# Nanobody swaps against a RimI-like acetylase

The target was the ribosomal protein S18 acetylase RimI-like enzyme from Weeksellaceae.

Target sequence: MEVIFAKTRNEMNVEYIHDYLTTSYWNKGITLEKVQKCIDNSLNFGIFINQKQIGYARVLTDFVRFAYLMDVFIDPNQQGRGYGKLLMEYVLEDEELKSLPGMLLATKDAHSLYEKFGFKKFTEENNSKFMILKRPD

Starting nanobody, numbered sequentially along the chain: EVQLVESGGGLVQAGESLRLSCAASGSTSRFYYFGWYRQPPGKQREGVAAIIDGVITDYAESVKGRFAISKANAKNTVYLQMNSLRPEDTAVYYCKVLKAGKNYWGQGTQVTVSS

Predicted complex (target, then binder):
């Protein structure tokens, strides 16, 4: 029952992260090579029980203004045990991220988790400030 | 800085009960994880009980059914109710919290169970 956190790329279990992400609704079919590229270009946050990775989060940031939280998950066999809150605390209290003006994320169905940490849905006014370029598949 | 103060240890006879307390301070945000550990004489420190998010509990097999961990609402205080104490429960008991991925330990409180 030893809970450990780590942020070093070498501590991330790339195969485990890939196994989860490639079946996720937001990254279905992602290759191991692409997962490695994401890891190499982001801040990585891992949560481990008994030296086995049970969760992950990733933040893309310029360390000045923009931070985007992505790929947050807890192992399905470990959900409902409070580990998601522990992982979120670890991410949000990171000293480099804590100094930034804020953080964005997108979620299909986890709004209540993130709201407990102060995330808010965009208002109508704020939504109008964002534009998207969608490329063909 | 995060600080932990344990209390409630002492000398009791086998079969009796004790209640340990741990008060955590030194943070503006709440603590999501509290753990109780113990170090028996001449042995390594071992996990006893944990409570996550104030409600999710886990126990070592040797104490299941005898010990109960709980957290006071709106307080950073956690309790360990120890019932049906045995001589093998004799140890220094430590409180631990996780805060932003770091472990913080109390100084420990002695529990001695005589036969």
């Amino acid at each position: 029952m030893e809970v450990i956190f780590a942020k070093t790329r070498n501590e991330m279990n790339v195969e485990y992260i890939h196994d989860y992400l490639t079946t996720s609704y937001w990254n279905k079919g992602i290759t191991l090579e692409k997962v490695q590229k994401c890891i190499d270009n982001s801040l990585n946050f891992g949560i481990f029980i008994n030296q086995k990775q049970i969760g992950y989060a990733r933040v893309l940031t310029d360390f000045v203004r923009f931070a985007y939280l992505m790929d947050v998950f807890i192992d399905p066999n470990q959900q409902g045990r409070g580990y998601g809150k522990l992982l979120m605390e670890y991410v949000l209290e990171d000293e480099e991220l804590k100094s930034l003006p804020g953080m964005l994320l997108a979620t299909k169905d986890a709004h209540s988790l993130y709201e407990k940490f102060g995330f808010k849905k965009f208002t109508e006014e704020n939504n109008s400030k964002f534009m998207i370029l969608k490329r063909p598949d | 800085e995060v600080q932990l103060v344990e209390s409630g240890g002492g000398l009791v006879q086998a079969g009796e009960s004790l209640r340990l307390s741990c008060a955590a301070s030194g943070s503006t945000s709440r603590f999501y994880y509290f753990g109780w550990y113990r170090q028996p004489p001449g042995k390594q420190r071992e996990g006893v009980a944990a409570i996550i998010d104030g409600v999710i509990t886990d126990y070592a097999e040797s104490v299941k059914g005898r010990f109960a961990i709980s957290k006071a609402n709106a307080k950073n205080t956690v309790y360990l109710q120890m019932n049906s104490l045995r001589p093998e429960d004799t140890a220094v008991y430590y409180c631990k919290v996780l805060k932003a991925g770091k472990n913080y330990w109390g100084q420990g409180t002695q529990v001695t169970v005589s036969s």

All structures and outcomes here were computed, and none was confirmed by experiment.

## R30K and D53G

The first mutant changed the binder's Arg30 in CDR1, which grazed target Glu89, and Asp53 in CDR2, which formed a salt bridge with target Lys85. Predicted binding was weaker, and the starting design was kept. The mutant could not be placed reliably on the target. Losing the salt bridge was a plausible cause, although neither swap was tested alone.

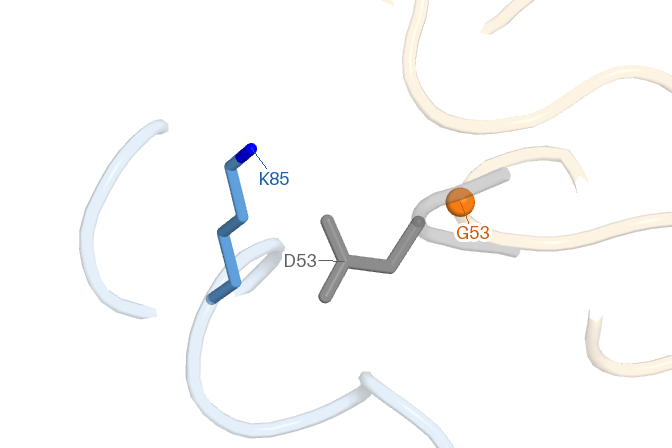
D53G beside target Lys85, with the old side chain in gray, the new residue in orange and the target in blue. Only one of the repeated predictions is pictured each time, with dashes for its possible hydrogen bonds; the text counts only contacts that most of the models share.

## K99R

In the binder's CDR3, Lys99 formed a salt bridge with Glu89 on a target helix. The arginine mutant came out ahead in the prediction and became the best design so far. Arg99 paired with target Glu93, one helical turn along. Its longer reach and broad guanidinium group probably suited this acidic patch.

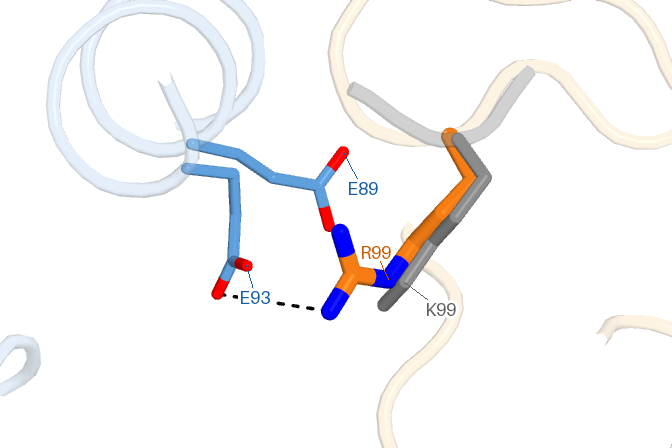
K99R with target Glu89 and Glu93.

## Y32E and I56L

The binder's Tyr32 in CDR1 lay against target Lys85, Glu89 and Phe117, while its Ile56 in CDR2 touched target Arg81. Swapping both made predicted binding far weaker, and the pair was dropped. No dependable pose emerged. Glutamate removed an aromatic ring and risked repelling target Glu89, which made it a likelier culprit than the conservative leucine.

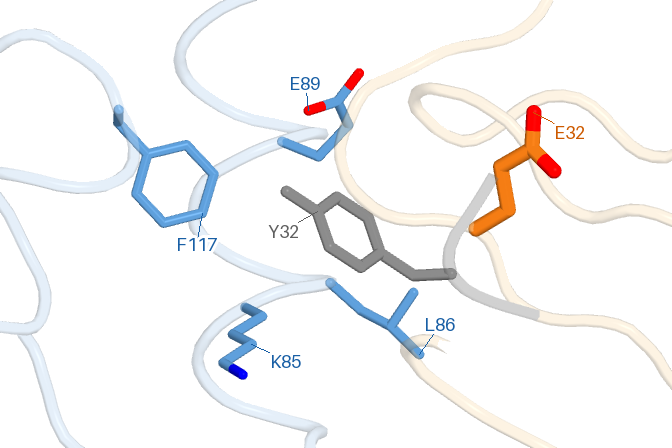
Y32E with target Lys85, Leu86, Glu89 and Phe117.

## L98I

Binder Leu98 in CDR3 rested on Val3 and Phe5 of a target strand. With isoleucine, predicted binding was essentially unchanged, so leucine stayed. Ile98 touched the same residues, although binder Ile52 lost contact with target Leu86. This hydrophobic patch seemed to accept either isomer.

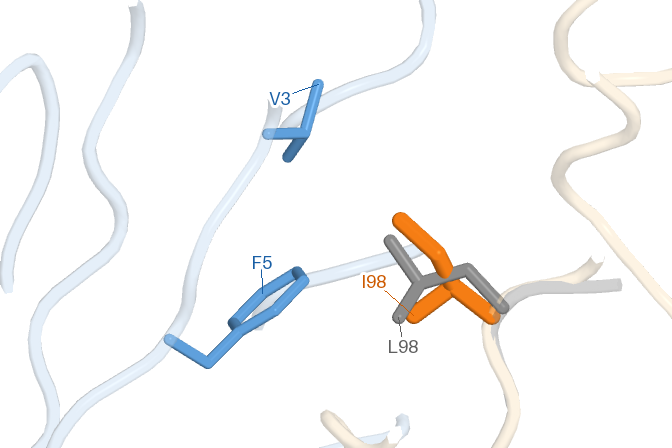
L98I with target Val3 and Phe5.

## D58E

This swap lengthened the binder's Asp58, a CDR2 residue that only brushed target Met1. The mutant finished about level in the prediction and was not kept. Glu58 reached a hydrogen bond with target Tyr83, but binder Ile52 again parted from target Leu86, perhaps offsetting the gain.

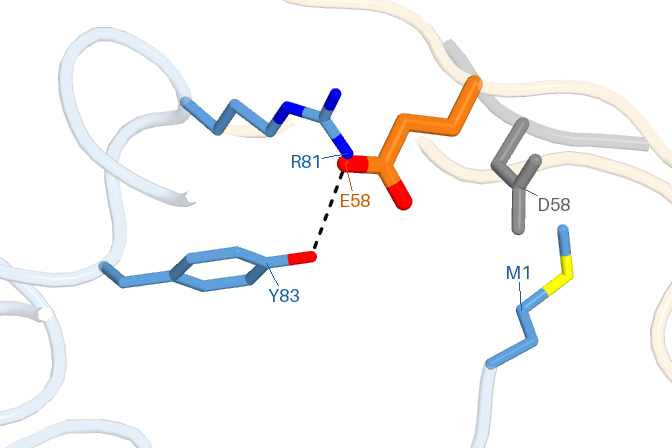
D58E with target Met1, Arg81 and Tyr83.

## N103D

Asn103 in the binder's CDR3 had no lasting contact with the target. Aspartate left predicted binding about the same, and the best design so far stood. Asp103 made no persistent contact either, which probably explained why the added charge mattered little.

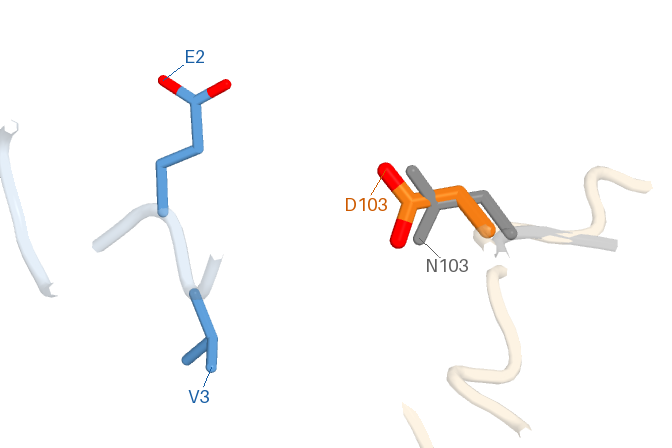
N103D with target Glu2 and Val3.

## Y32K

Lysine replaced binder Tyr32, whose ring met target Lys85, Glu89 and Phe117. The mutant fell far behind in the prediction and was discarded. It had no reliable pose. This single swap showed how much the design depended on the tyrosine: a flexible, charged chain apparently could not replace the ring's broad surface, even with target Glu89 as a possible partner.

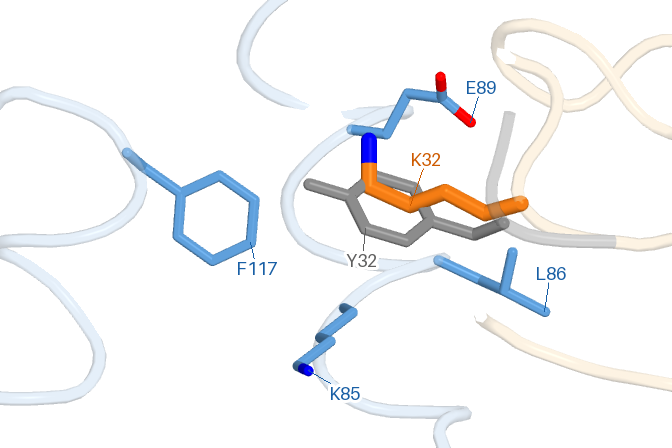
Y32K with target Lys85, Leu86, Glu89 and Phe117.

## Y32N and A100W

Binder Tyr32, seated against target Lys85, Glu89 and Phe117, became asparagine. Tryptophan replaced CDR3's Ala100, which touched target Glu93 and made a backbone hydrogen bond to target Glu89. Predicted binding was much weaker, and neither swap was kept. The binder's placement became uncertain. Losing the tyrosine ring may have been enough, though tryptophan could also have crowded the helix.

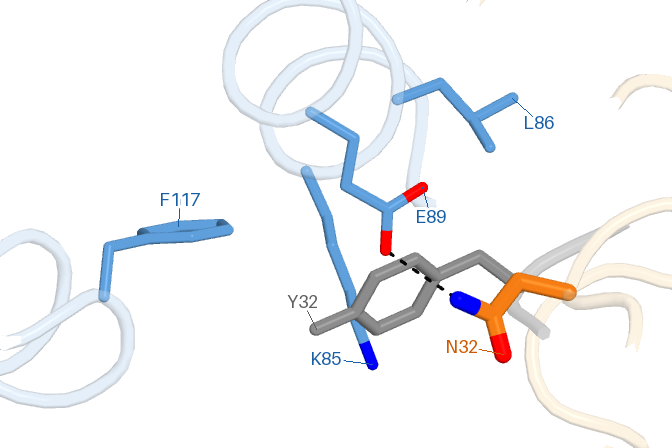
Y32N with target Lys85, Leu86, Glu89 and Phe117.

## D58E and R99K

This mutant extended binder Asp58, which skimmed target Met1, and restored lysine in place of Arg99, the partner of target Glu93. It came out behind in the prediction and was set aside. Glu58 touched target Met1, formed a salt bridge with Arg81 and hydrogen-bonded to Tyr83. Lys99 returned to target Glu89, and binder Ile52 lost target Leu86. Since D58E alone had been neutral, giving up arginine was the likely cost.

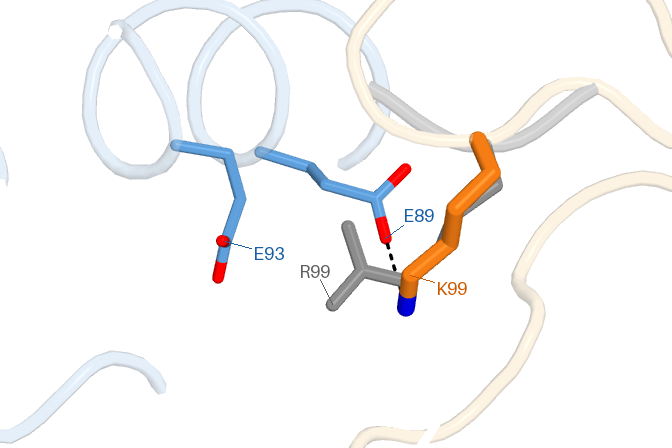
R99K with target Glu89 and Glu93.

## Y32R and G101I

Arginine replaced binder Tyr32, the neighbor of target Lys85, Glu89 and Phe117. Isoleucine replaced CDR3's Gly101, which lightly touched target Phe5 and Tyr90. Predicted binding weakened sharply, and both swaps were dropped. No convincing pose remained, as in the earlier mutants lacking this ring. Replacing a flexible glycine might also have strained CDR3.

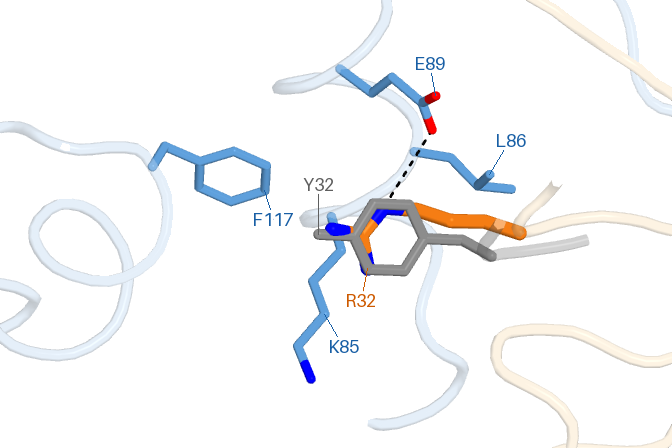
Y32R with target Lys85, Leu86, Glu89 and Phe117.

## I52F

The binder's Ile52 in CDR2 nestled against target Gly82, Tyr83 and Leu86. Phenylalanine gave weaker predicted binding, so isoleucine remained. Phe52 touched target Arg81 and Tyr83, while binder Leu98 picked up target Leu86. The ring was probably too bulky to sit as closely over target Gly82.

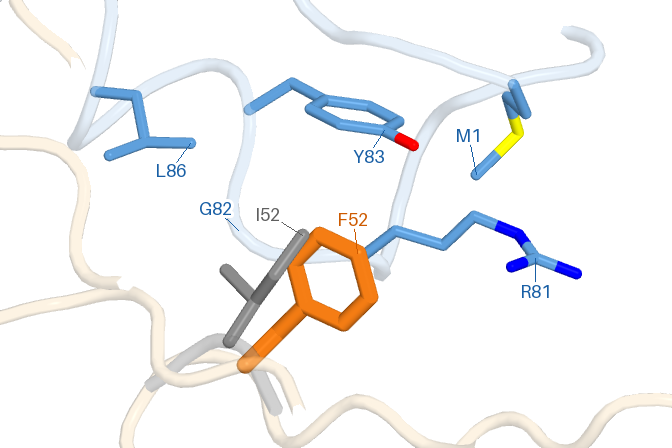
I52F with target Met1, Arg81, Gly82, Tyr83 and Leu86.

## Y32F, I52T and L98T

Three binder residues changed: Tyr32, against target Lys85, Glu89 and Phe117; Ile52, against target Gly82, Tyr83 and Leu86; and Leu98, against target Val3 and Phe5. The prediction put this mutant behind the best design so far, which was retained.

Phe32 kept target Glu89 and Phe117, Thr52 touched target Arg81 and Gly82 and hydrogen-bonded to the Arg81 backbone, and Thr98 kept only target Phe5. Binder Tyr37 and Asn103 gained hydrogen bonds to the backbone of target Met1 and Val3, respectively, and binder Asp58 paired with target Arg81. These polar additions apparently did not repay the lost hydrophobic packing.

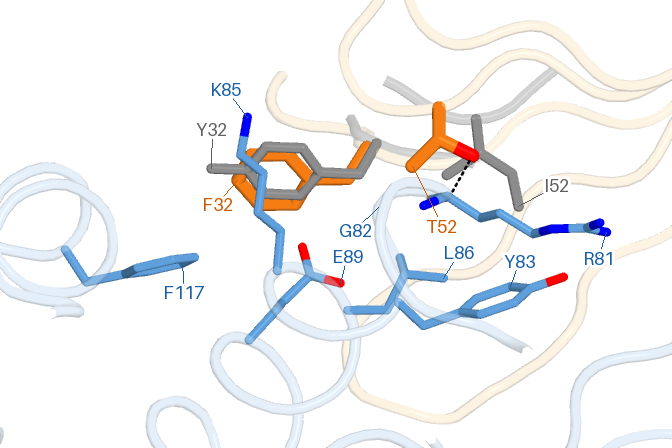
Y32F and I52T with target Arg81, Gly82, Tyr83, Lys85, Leu86, Glu89 and Phe117.

## Y33V, K96R and A100D

Binder Tyr33 in CDR1 leaned on target Leu86. In CDR3, Lys96 had no regular target contact, while Ala100 met target Glu89 and Glu93. The triple mutant came out far behind in the prediction and was discarded. Its pose was unreliable. Aspartate may have been repelled by the two glutamates, and valine may have covered Leu86 poorly, but the effects could not be separated.

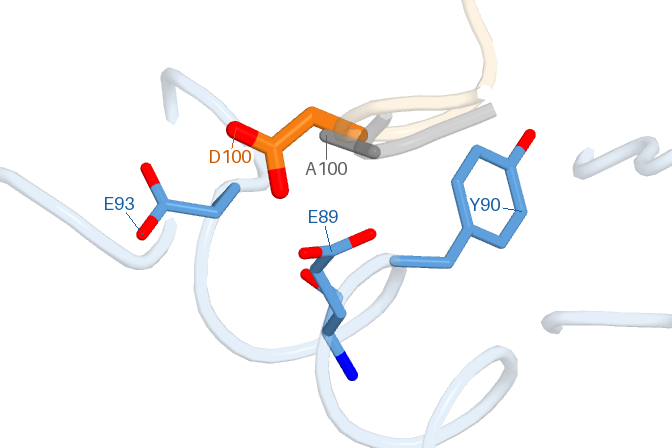
A100D, laid onto the earlier design's pose, with target Glu89, Tyr90 and Glu93.

## I56T, K102R and N103D

Binder Ile56 touched target Arg81, whereas CDR3's Lys102 and Asn103 had no consistent target partners. Predicted binding was stronger with these three swaps, making this the best design so far. Thr56 kept the Arg81 contact and hydrogen-bonded to its backbone, while Arg102 and Asp103 remained unengaged. Binder Tyr32 gained target Leu86 and binder Tyr33 gained target Val3, though binder Leu98 lost target Phe5. Threonine's bond to the target loop was a plausible explanation, but I56T was not tested alone.

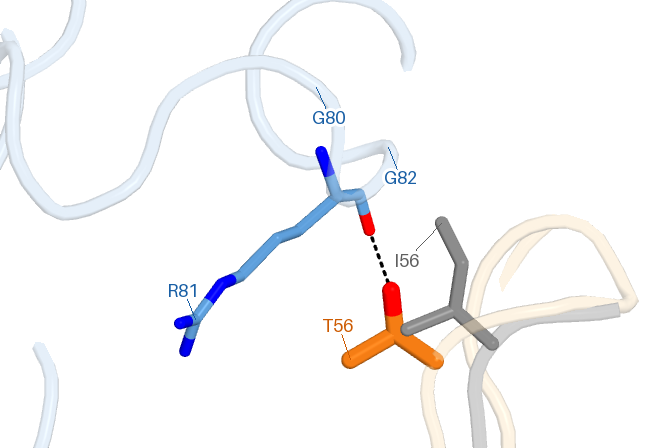
I56T with target Gly80, Arg81 and Gly82.

## I52Y and R99I

Binder Ile52 now lay on target Gly82 and Tyr83, and binder Arg99 formed salt bridges with both target Glu89 and Glu93. Replacing them left predicted binding far weaker, so both were retained. Tyr52 touched target Arg81 and hydrogen-bonded to Tyr83, but Ile99 scarcely reached target Glu89, and binder Thr56 lost its bond to the target backbone. Lost charge pairing and excess bulk at position 52 probably both contributed.

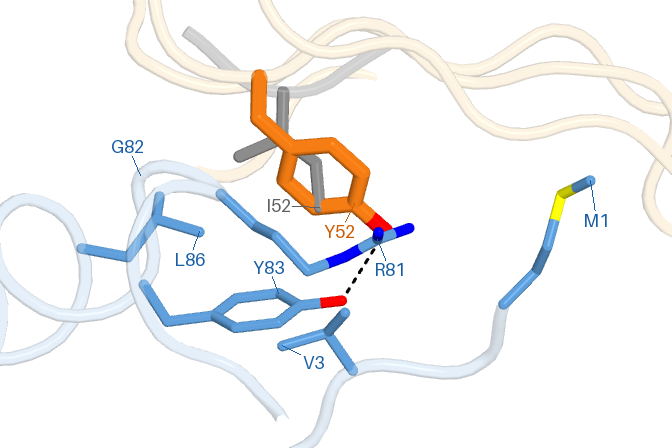
I52Y with target Met1, Val3, Arg81, Gly82, Tyr83 and Leu86.

## D58E and L98I

Two earlier swaps were combined, at binder Asp58, now touching target Met1, and binder Leu98, now touching only target Val3. The mutant came out ahead in the prediction and became the best design so far. Glu58 kept Met1 and hydrogen-bonded to target Tyr83, while Ile98 spanned target Val3, Phe5 and Leu86. Each swap had been neutral alone, so the gain may have depended on their pairing or on the swaps adopted since.

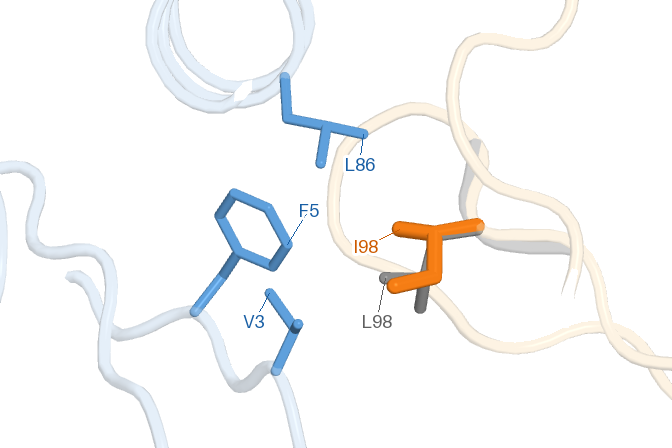
L98I with target Val3, Phe5 and Leu86.

## D53E and T56I

The binder's Asp53 paired with target Lys85, and its Thr56 hydrogen-bonded to the backbone of target Arg81. With both swapped, predicted binding was much weaker, and the mutant was rejected. Glu53 kept the salt bridge and added target Gly82, while Ile56 touched Arg81 without the hydrogen bond. Binder Tyr32 lost target Phe117, and binder Ile98 lost target Leu86. The missing hydroxyl, the longer acid or both may have shifted the binder.

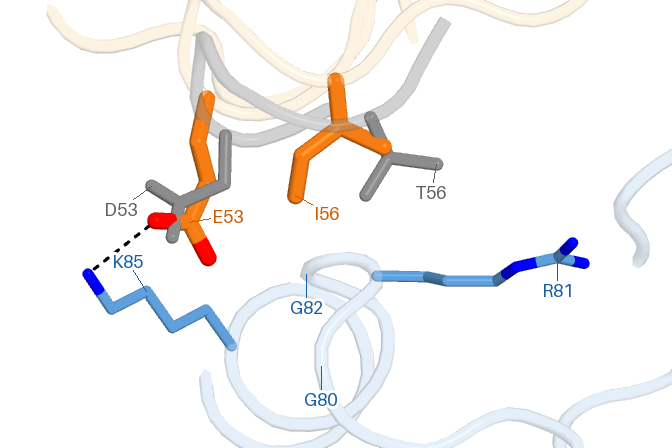
D53E and T56I with target Gly80, Arg81, Gly82 and Lys85.

## The final design and what the target wants

The overall best carried I56T, D58E, L98I, K99R, K102R and N103D. Its predicted binding was far stronger than the starting design's, and its interface was modelled with moderate confidence.

Final sequence: EVQLVESGGGLVQAGESLRLSCAASGSTSRFYYFGWYRQPPGKQREGVAAIIDGVTTEYAESVKGRFAISKANAKNTVYLQMNSLRPEDTAVYYCKVIRAGRDYWGQGTQVTVSS

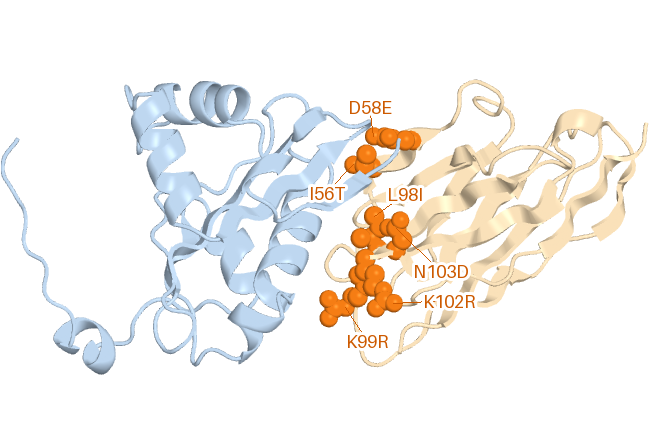
The final complex, with the target in pale blue, the binder in pale orange and side chains that differ from the start as orange spheres.

The predictions favored an aromatic ring at binder position 32, with tyrosine covering target Lys85, Leu86, Glu89 and Phe117, and arginine at 99 to pair with target Glu89 and Glu93. They also favored medium-sized hydrophobic side chains: Ile52 over target Gly82 and Tyr83, and Ile98 across target Val3, Phe5 and Leu86.

Support for the other positions came from combined swaps. These favored binder Thr56 bonding to the target's Arg81 backbone and Glu58 reaching target Tyr83, along with keeping Asp53 beside target Lys85, Tyr33 on target Leu86 and the small Ala100 against the helix.

The predictions argued against nonaromatic residues at binder position 32, large rings at 52 and giving up Arg99, and less directly against bulk or negative charge at 100. Extra polar contacts were no help overall when they came at the expense of hydrophobic packing.